Interface edits in a nanobody designed against a bacterial putative nitroreductase

Target, a putative nitroreductase TM1586 domain-containing protein: MFRFVAASDKRKPWHELFYLNDIDTFLNKENSGSFDTPLECVRIAPSASNKQPWRIIKDKDQNAFHFYLKRTPGYENIVKDIKLQNVDIGIAMCHFELMARELGLKGDWNVNDPHIKSGGMEYIVSWT

Starting nanobody: EVQLVESGGGLVQAGGSLRLSCVASGIIFKNRAMAWYRQPPGNERDWVATIDSEGTQYADSVKGRFTVSRDNAKNTLYLQMNSLEPEDTATYYCWDGRSDIWGQGTLVTVSS

Modelled complex:
């Protein structure tokens, strides 16, 4: 049995991963605009940590996507897990960017923390 | 500490109604992005409904029969379930999006 058939049943749904403007509003697939496919590619992307720790906030006012890591509270061996989660955010960025460019969507990566309500998640980077 | 406690489950006949409650503590409840899920016996946990500051969304299987709402004064999230069917049998969980915390669940059994 191929893993991705079983793993598709285990992938987090959109509302656990993607938000609109801040952590208190879910981003729906129907309301993601032209970036629905890049976001879906992130959702189904393989996770090195098996935790899908990536979170993305679509900032409608800045026309931007802010990428965050949700660290798991209470981790005992934190150094190894930090490295795997850092790999995971790179995987998410890669899937988002490659699909965005495949579709001809404009943007690029910028580090510019929006300082928005993010529920304590670690800001990493934005696509603007 | 965030805690979510579901209640209101039980045995109900097909076609009946049931109202589930989820009492939240340790969070600023107003306008919080929250959801209901359910786990049918022997199956994976499925999304049922979401609520946030912009409104509500429902899974196709429950749309028109279930309504999510909240009472900010009581820090309580509700799921009104009408026209219940045997396939609605499941343990129902509430979920807080910001903290990623789940309740313990409440069992709903719908008999034919």
């Amino acid at each position: 049995m191929f893993r991705f058939v079983a793993a598709s049943d285990k992938r987090k749904p959109w509302h656990e991963l993607f938000y609109l403007n801040d952590i208190d509003t879910f981003l729906n697939k129907e309301n993601s605009g032209s970036f629905d496919t890049p976001l879906e590619c992130v959702r189904i992307a393989p996770s090195a940590s098996n935790k899908q720790p990536w979170r993305i906030i679509k900032d409608k006012d800045q026309n931007a996507f802010h990428f965050y890591l949700k660290r798991t509270p209470g981790y005992e061996n934190i150094v190894k897990d930090i490295k795997l989660q850092n790999v995971d955010i790179g995987i998410a960025m890669c899937h988002f960017e490659l699909m965005a460019r495949e579709l001809g969507l404009k943007g690029d990566w910028n580090v510019n923390d929006p300082h928005i309500k993010s529920g304590g998640m670690e800001y990493i980077v934005s696509w603007t | 500490e965030v805690q979510l406690v579901e209640s209101g489950g039980g045995l109900v006949q097909a076609g009946g109604s049931l109202r589930l409650s989820c009492v939240a503590s340790g969070i600023i409840f107003k306008n919080r992005a929250m959801a209901w899920y359910r786990q049918p016996p022997g199956n994976e946990r499925d999304w049922v409904a979401t609520i946030d500051s912009e409104g509500t969304q429902y899974a196709d299987s429950v749309k028109g029969r279930f309504t999510v709402s909240r009472d900010n004064a009581k820090n309580t999230l509700y799921l009104q379930m009408n026209s219940l069917e045997p396939e609605d049998t499941a343990t129902y969980y509430c979920w807080d999006g910001r903290s990623d915390i789940w309740g313990q669940g409440t069992l709903v059994t719908v008999s034919s």

The site centres on a target loop carrying acidic Asp22 and Asp24, polar Thr25, and hydrophobic Ile23 and Phe26. Nanobody residues Ala33, Thr50, Asp52 and Trp95 gather around Phe26, while framework residues Tyr37 and Trp47 meet a target helix bearing His15 and Glu16. Numbering is sequential along each chain and follows no antibody scheme. All structures and effects on binding described here are computed predictions, not measurements. Each round edits the template, meaning the best design so far, and is compared with it.

Round 1 changes Arg32 to Ser in CDR1 and Ser53 to Tyr in CDR2, giving a much poorer predicted binder. The original residues only graze target Asp24 and Thr25, respectively, and the variant cannot be placed reliably. Losing a positive charge or adding a bulky ring beside the acidic loop could each be responsible.

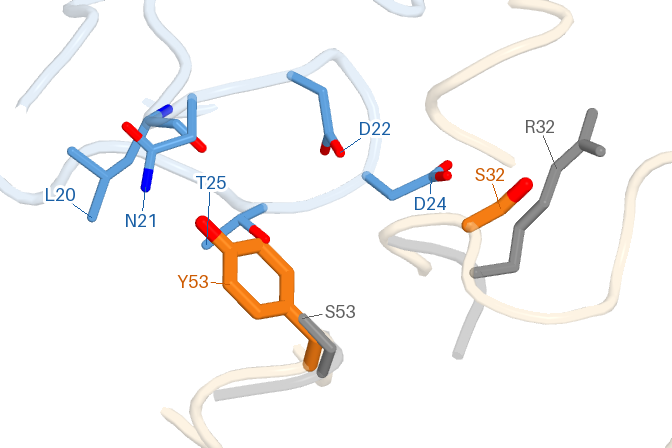
Ser53 to Tyr and Arg32 to Ser, overlaid on the template's pose, with old side chains in gray, new ones in orange, and target residues including Asp22, Asp24 and Thr25 in blue. Each close-up shows one of several predicted models, with close polar atoms joined by dashes; the description keeps to bonds found in a majority of the models.

Round 2, Ile51 to Asn in CDR2, yields a comparable predicted binder, and the template stays. Either side chain only brushes target Phe26, which may be why the switch from hydrophobic to polar matters little.

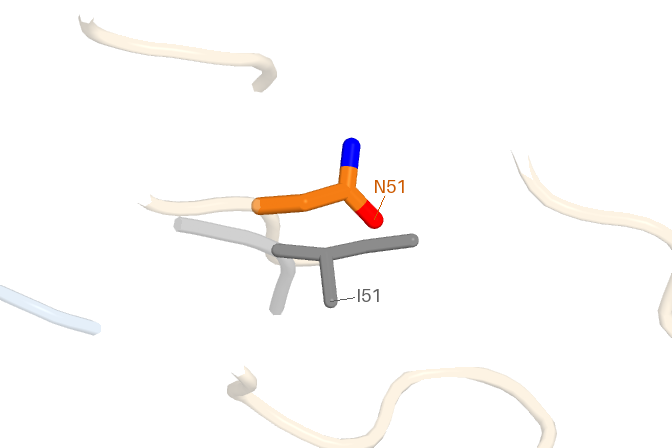
Ile51 to Asn, with no target residue near enough to draw.

In round 3, Ser53 to His and Gln57 to Leu make a poorer predicted binder. In the template, these CDR2 residues skim target Thr25 and rest against Asn28, respectively. Leucine may be a less suitable neighbour for the polar Asn28, but the variant's placement is uncertain and the edits cannot be separated.

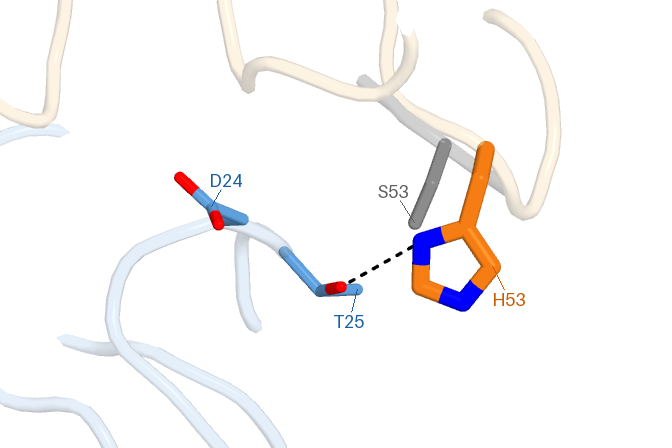
Ser53 to His beside target Asp24 and Thr25.

Round 4 pairs Asp52 to Arg with Ser53 to His, and the result is a much poorer predicted binder. Asp52 in CDR2 lies against target Phe26 and hydrogen-bonds to its backbone. Arginine is much longer and its side chain donates hydrogen bonds where aspartate accepts them, so it probably cannot fill this role, although no dependable structure emerges to show it.

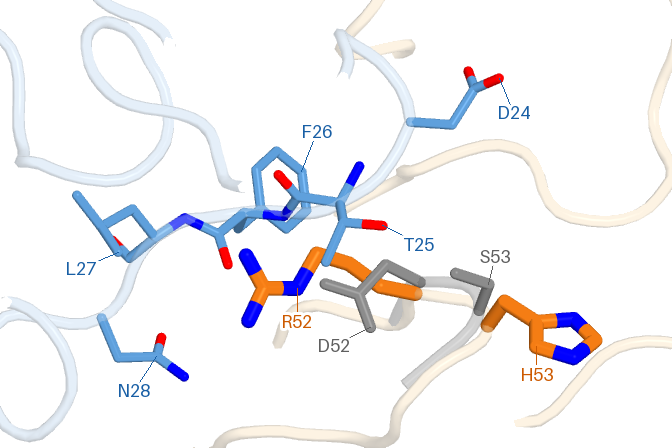
Asp52 to Arg and Ser53 to His, overlaid on the template's pose, with target Asp24 through Asn28.

Round 5 combines Ala33 to Lys with Ser53 to Leu and produces a much poorer predicted binder. The small Ala33 of CDR1 fits against target Asp24 and Phe26, where lysine may lack room. Leucine also brings a hydrophobic group near target Thr25. With the variant's binding mode unresolved, either edit could contribute.

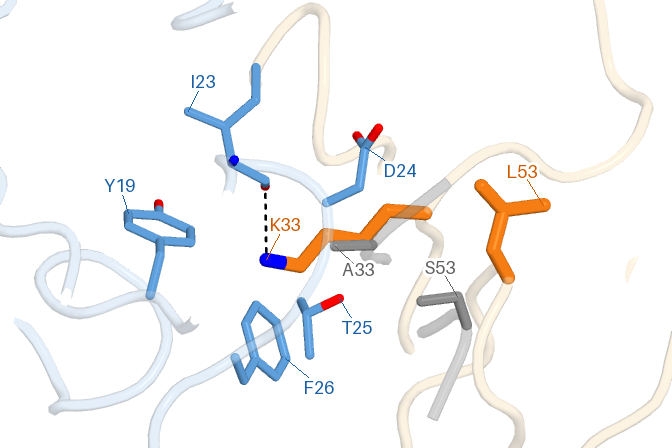
Ala33 to Lys and Ser53 to Leu with target Tyr19 and Ile23 through Phe26.

With Asp52 to Ser and Gln57 to Ser, round 6 gives a much poorer predicted binder. Both edits shorten CDR2 side chains that reach the target, at Phe26 and Asn28 respectively. The variant has no well-defined position, plausibly because the serines supply too little of that contact.

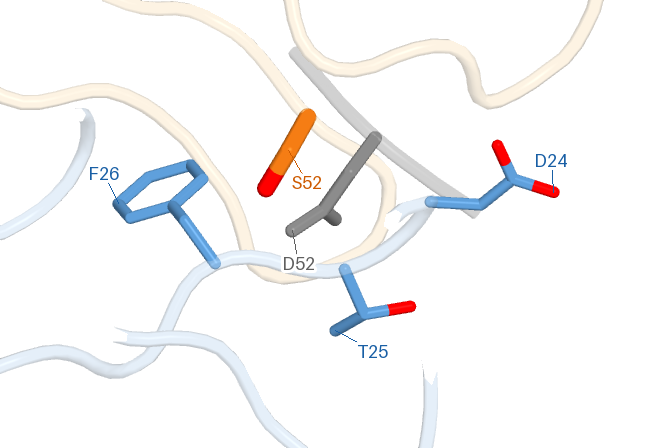
Asp52 to Ser near target Asp24, Thr25 and Phe26.

Round 7 changes Asp100 to Pro in CDR3, and the variant is a poorer predicted binder. Asp100 sits against target Lys70, whereas the proline's contacts cannot be established. Proline removes a complementary charge and restricts the backbone, and either effect might unsettle CDR3.

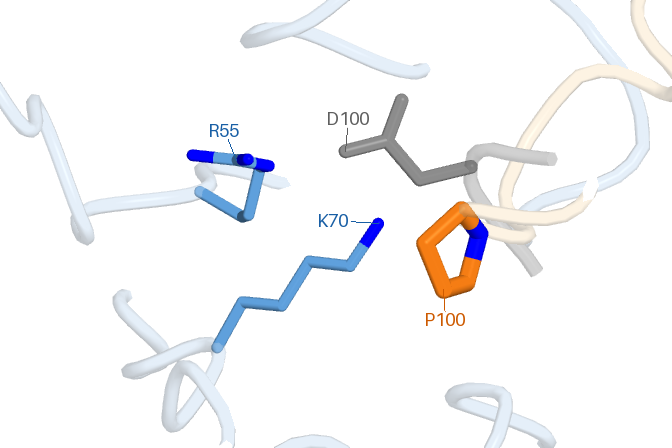
Asp100 to Pro with target Arg55 and Lys70.

Round 8, Arg98 to Tyr in CDR3, makes a poorer predicted binder. Arg98 lies along target Ile23 and forms a salt bridge with Asp24, though it also approaches the like-charged Lys117. The variant is not reliably positioned, but the result suggests that the salt bridge is worth more than relief from that repulsion.

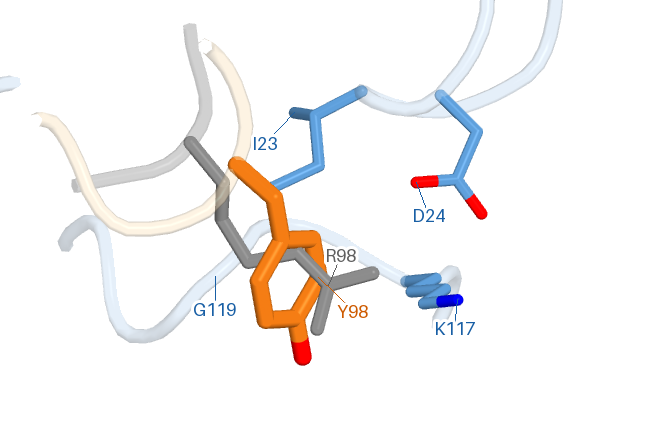
Arg98 to Tyr among target Ile23, Asp24, Lys117 and Gly119.

In round 9, Trp95 to Ser in CDR3 gives a roughly equivalent predicted binder and is not kept. Tryptophan contacts target His15, Glu16 and Phe26, while serine has no stable partner. Nanobody Tyr37 also loses its hydrogen bonds to the helix, and Ala33 its contact with target Asp24. In exchange, Tyr37 meets target Pro13, nanobody Arg45 forms a salt bridge with Glu16, and the backbone of nanobody Gly97 hydrogen-bonds to target Tyr19. This rearrangement may offset the missing ring.

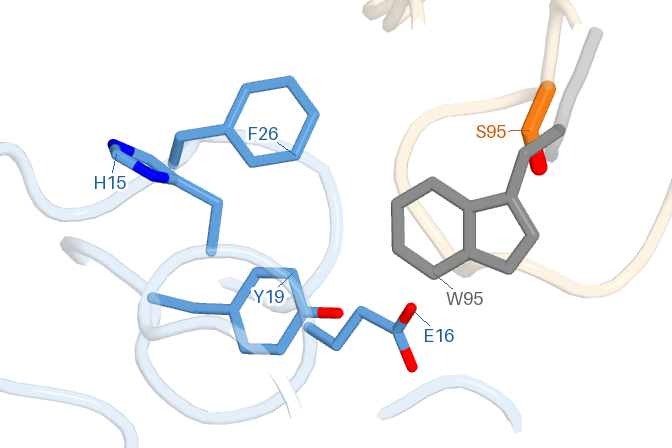
Trp95 to Ser with target His15, Glu16, Tyr19 and Phe26.

Round 10 changes Ser53 to Arg and Gln57 to Lys, giving a better predicted binder that becomes the template. Where serine hardly reached the target, Arg53 forms a salt bridge with Asp22 and a hydrogen bond with Thr25. Lys57 keeps the contact with target Asn28, while nanobody Trp95 loses its contact with His15. A long, positive side chain seems to suit the acidic loop in a way that tyrosine, histidine and leucine may not, although position 53 is never edited alone.

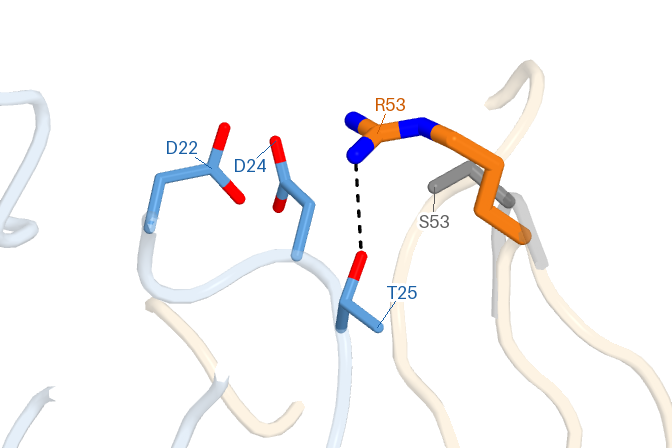
Ser53 to Arg beside target Asp22, Asp24 and Thr25.

Round 11 introduces Asp52 to Glu and Asp100 to Asn, making a much poorer predicted binder. In this template, Asp52 touches target Thr25 and Phe26 and retains its hydrogen bond, while Asp100 adjoins target Lys70. The variant's contacts are unresolved. Both edits are conservative, so exact reach at position 52, negative charge at position 100, or both appear to matter.

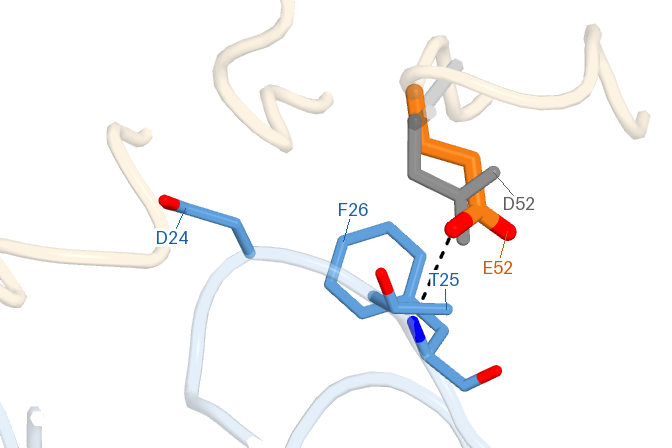
Asp52 to Glu near target Asp24, Thr25 and Phe26.

In round 12, Asp52 to Ser with Arg98 to Pro yields a much poorer predicted binder. Ser52 still touches target Phe26 but loses the backbone hydrogen bond and the Thr25 contact. Pro98 keeps target Ile23 but gives up Gly119 and the Asp24 salt bridge, and nanobody Arg32 now lies near the like-charged target Lys117. The remaining packing apparently cannot make up for the lost polar bonds.

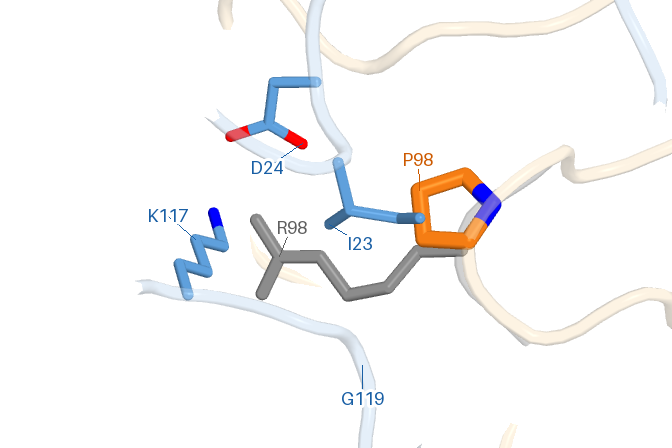
Arg98 to Pro among target Ile23, Asp24, Lys117 and Gly119.

Round 13 changes Ala33 to Ser and Arg98 to Phe, producing a poorer predicted binder. Ser33 preserves alanine's packing and hydrogen-bonds to the target backbone at Ile23, Asp24 and Thr25. Phe98 lies against target Ile23, Lys117 and Gly119 but cannot form the Asp24 salt bridge. Elsewhere, nanobody Arg53 gains a backbone hydrogen bond with Asp24, and Asp100 a salt bridge with target Arg55. The lost charge pair may outweigh these gains, or burying a hydroxyl may carry its own cost.

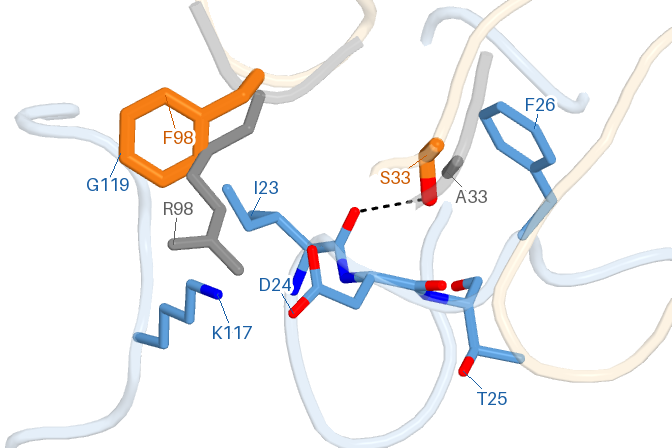
Arg98 to Phe and Ala33 to Ser with target Ile23 through Phe26, Lys117 and Gly119.

Round 14, Ala33 to Arg alone, gives a much poorer predicted binder. A methyl group tucked against target Asp24 and Phe26 becomes a long, charged chain, and no convincing complex results. Together with the lysine variant, this suggests that limited space at position 33 overrides any attraction to Asp24.

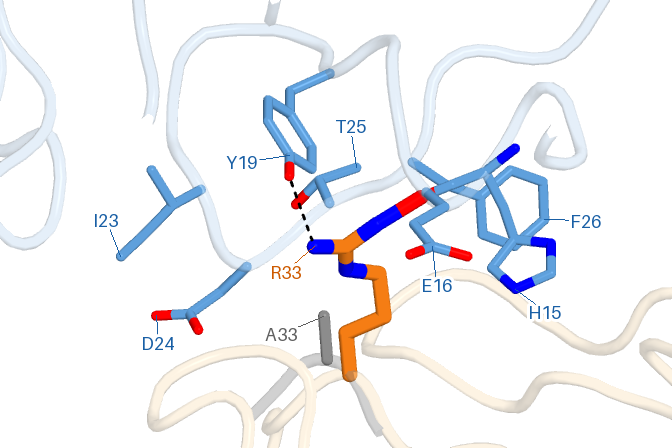
Ala33 to Arg with target residues including His15, Glu16, Asp24 and Phe26.

Round 15 combines Ala33 to Gly with Glu54 to Leu, and this better predicted binder becomes the template. Gly33 trades alanine's packing for a backbone-to-backbone hydrogen bond with target Asp24. In CDR2, Leu54 rests on target Thr25 as glutamate did, but without a negative charge beside the acidic loop. Nanobody Glu44 also gains contact with target Lys10, and Trp95 regains His15. Closer backbone approach and reduced repulsion are both plausible contributors.

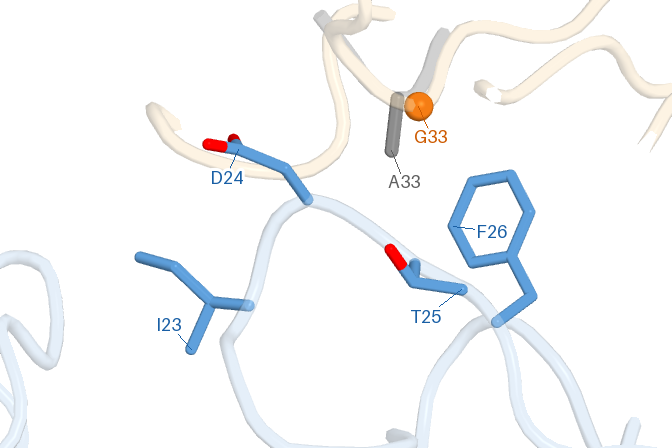
Ala33 to Gly beside target Ile23 through Phe26.

In round 16, Arg32 to Asn makes a similar predicted binder and is not carried forward. Both residues have only marginal contact with target Asp24, so a positive charge at this CDR1 position seems dispensable.

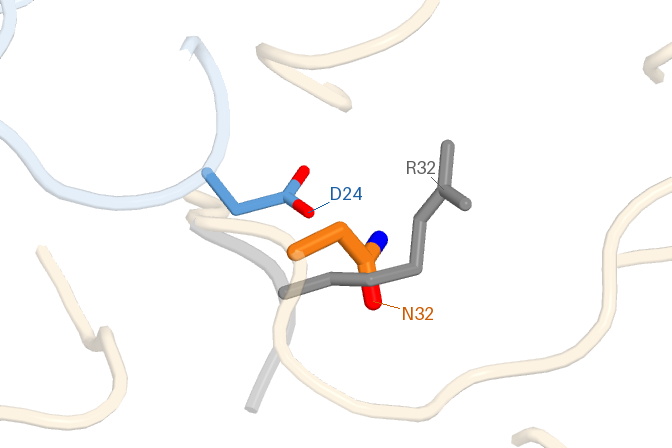
Arg32 to Asn near target Asp24.

Round 17 changes Gly97 to Ala in CDR3, yielding a better predicted binder that becomes the template. Glycine only grazes target Tyr19, whereas alanine presses against Phe26. The added methyl probably extends the hydrophobic cover around that ring, and the gain comes despite nanobody Trp95 again losing contact with target His15.

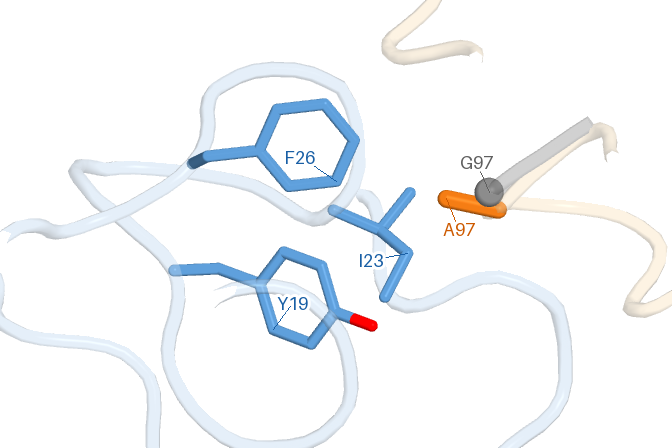
Gly97 to Ala with target Tyr19, Ile23 and Phe26.

With Arg32 to Tyr and Arg98 to Leu, round 18 gives a much poorer predicted binder. Position 32 stays peripheral, with tyrosine skimming target Asp24 and Lys117. Leu98 contacts target Ile23 and Lys117 but loses Gly119 and the Asp24 salt bridge. Nanobody Arg53 now pairs with Asp24, while Lys57 loses a salt bridge to target Glu30 that is present in this template. The result fits the other Arg98 replacements, though a contribution from Tyr32 cannot be excluded.

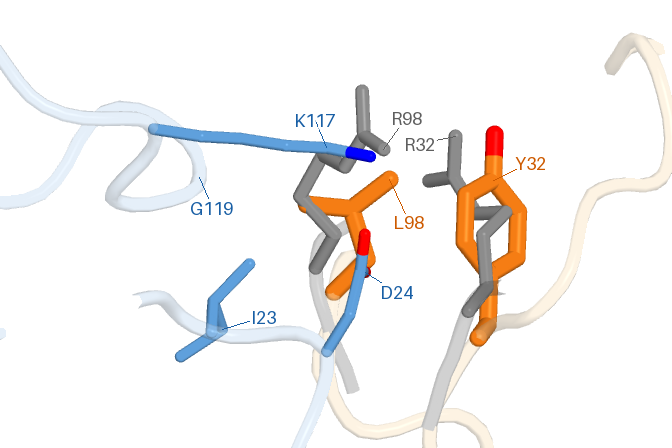
Arg98 to Leu and Arg32 to Tyr among target Ile23, Asp24, Lys117 and Gly119.

Round 19, Lys30 to Arg and Asn31 to Asp in CDR1, produces neither a better nor a poorer predicted binder, so the template stays. Neither residue at position 30 engages the target consistently, and position 31 remains at the fringe of target Asp24. Nanobody Tyr37 gains packing against target Glu16 and Arg53 approaches the like-charged target Lys117, with little net effect.

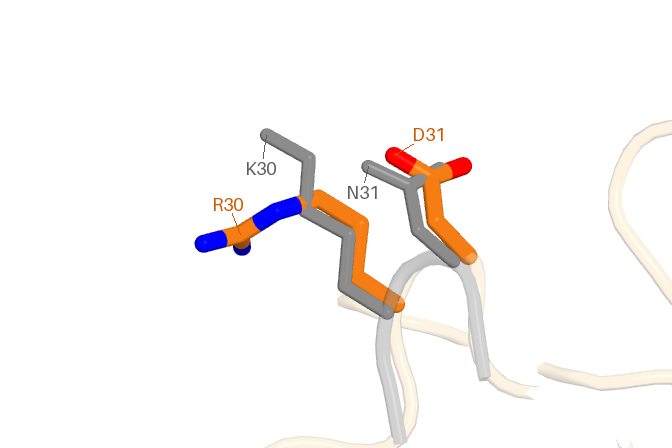
Asn31 to Asp and Lys30 to Arg, with no target residue near enough to draw.

The best design overall is the template from round 17, a much better predicted binder than the starting nanobody, with a confidently modelled interface. It carries Ala33 to Gly, Ser53 to Arg, Glu54 to Leu, Gln57 to Lys and Gly97 to Ala.

Final nanobody: EVQLVESGGGLVQAGGSLRLSCVASGIIFKNRGMAWYRQPPGNERDWVATIDRLGTKYADSVKGRFTVSRDNAKNTLYLQMNSLEPEDTATYYCWDARSDIWGQGTLVTVSS

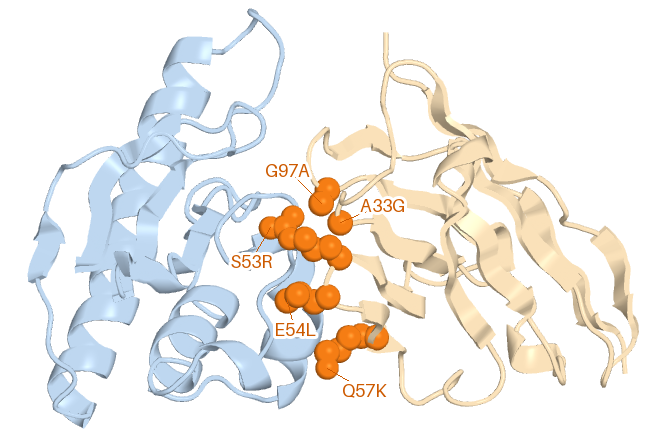
The whole final complex, with the target in pale blue, the nanobody in pale orange, and side chains that differ from the start as orange spheres.

The predictions favor a binder that surrounds target Phe26 and places positive charges where they can reach the nearby acids. Nanobody Thr50, Asp52, Trp95 and Ala97 enclose Phe26, with a short hydrogen-bond acceptor preferred at position 52 and a small hydrophobic group at 97. Nanobody Arg53, Arg98 and Lys57 pair with target Asp22, Asp24 and Glu30, respectively. Position 33 appears to need minimal bulk, with glycine bonding to the target backbone, and uncharged leucine at 54 sits well against target Thr25. Framework Tyr37 and Trp47 hold the target helix, and Asp100 lies against target Lys70.

The predictions disfavor long side chains at position 33, aromatic or hydrophobic substitutes for Arg98, and proline at 100. Every variant lacking Asp52 is also a much poorer predicted binder, although each carries a second edit. Polar substitutions at positions 30 to 32, 51 and 95 can be tolerated, but bring no predicted gain.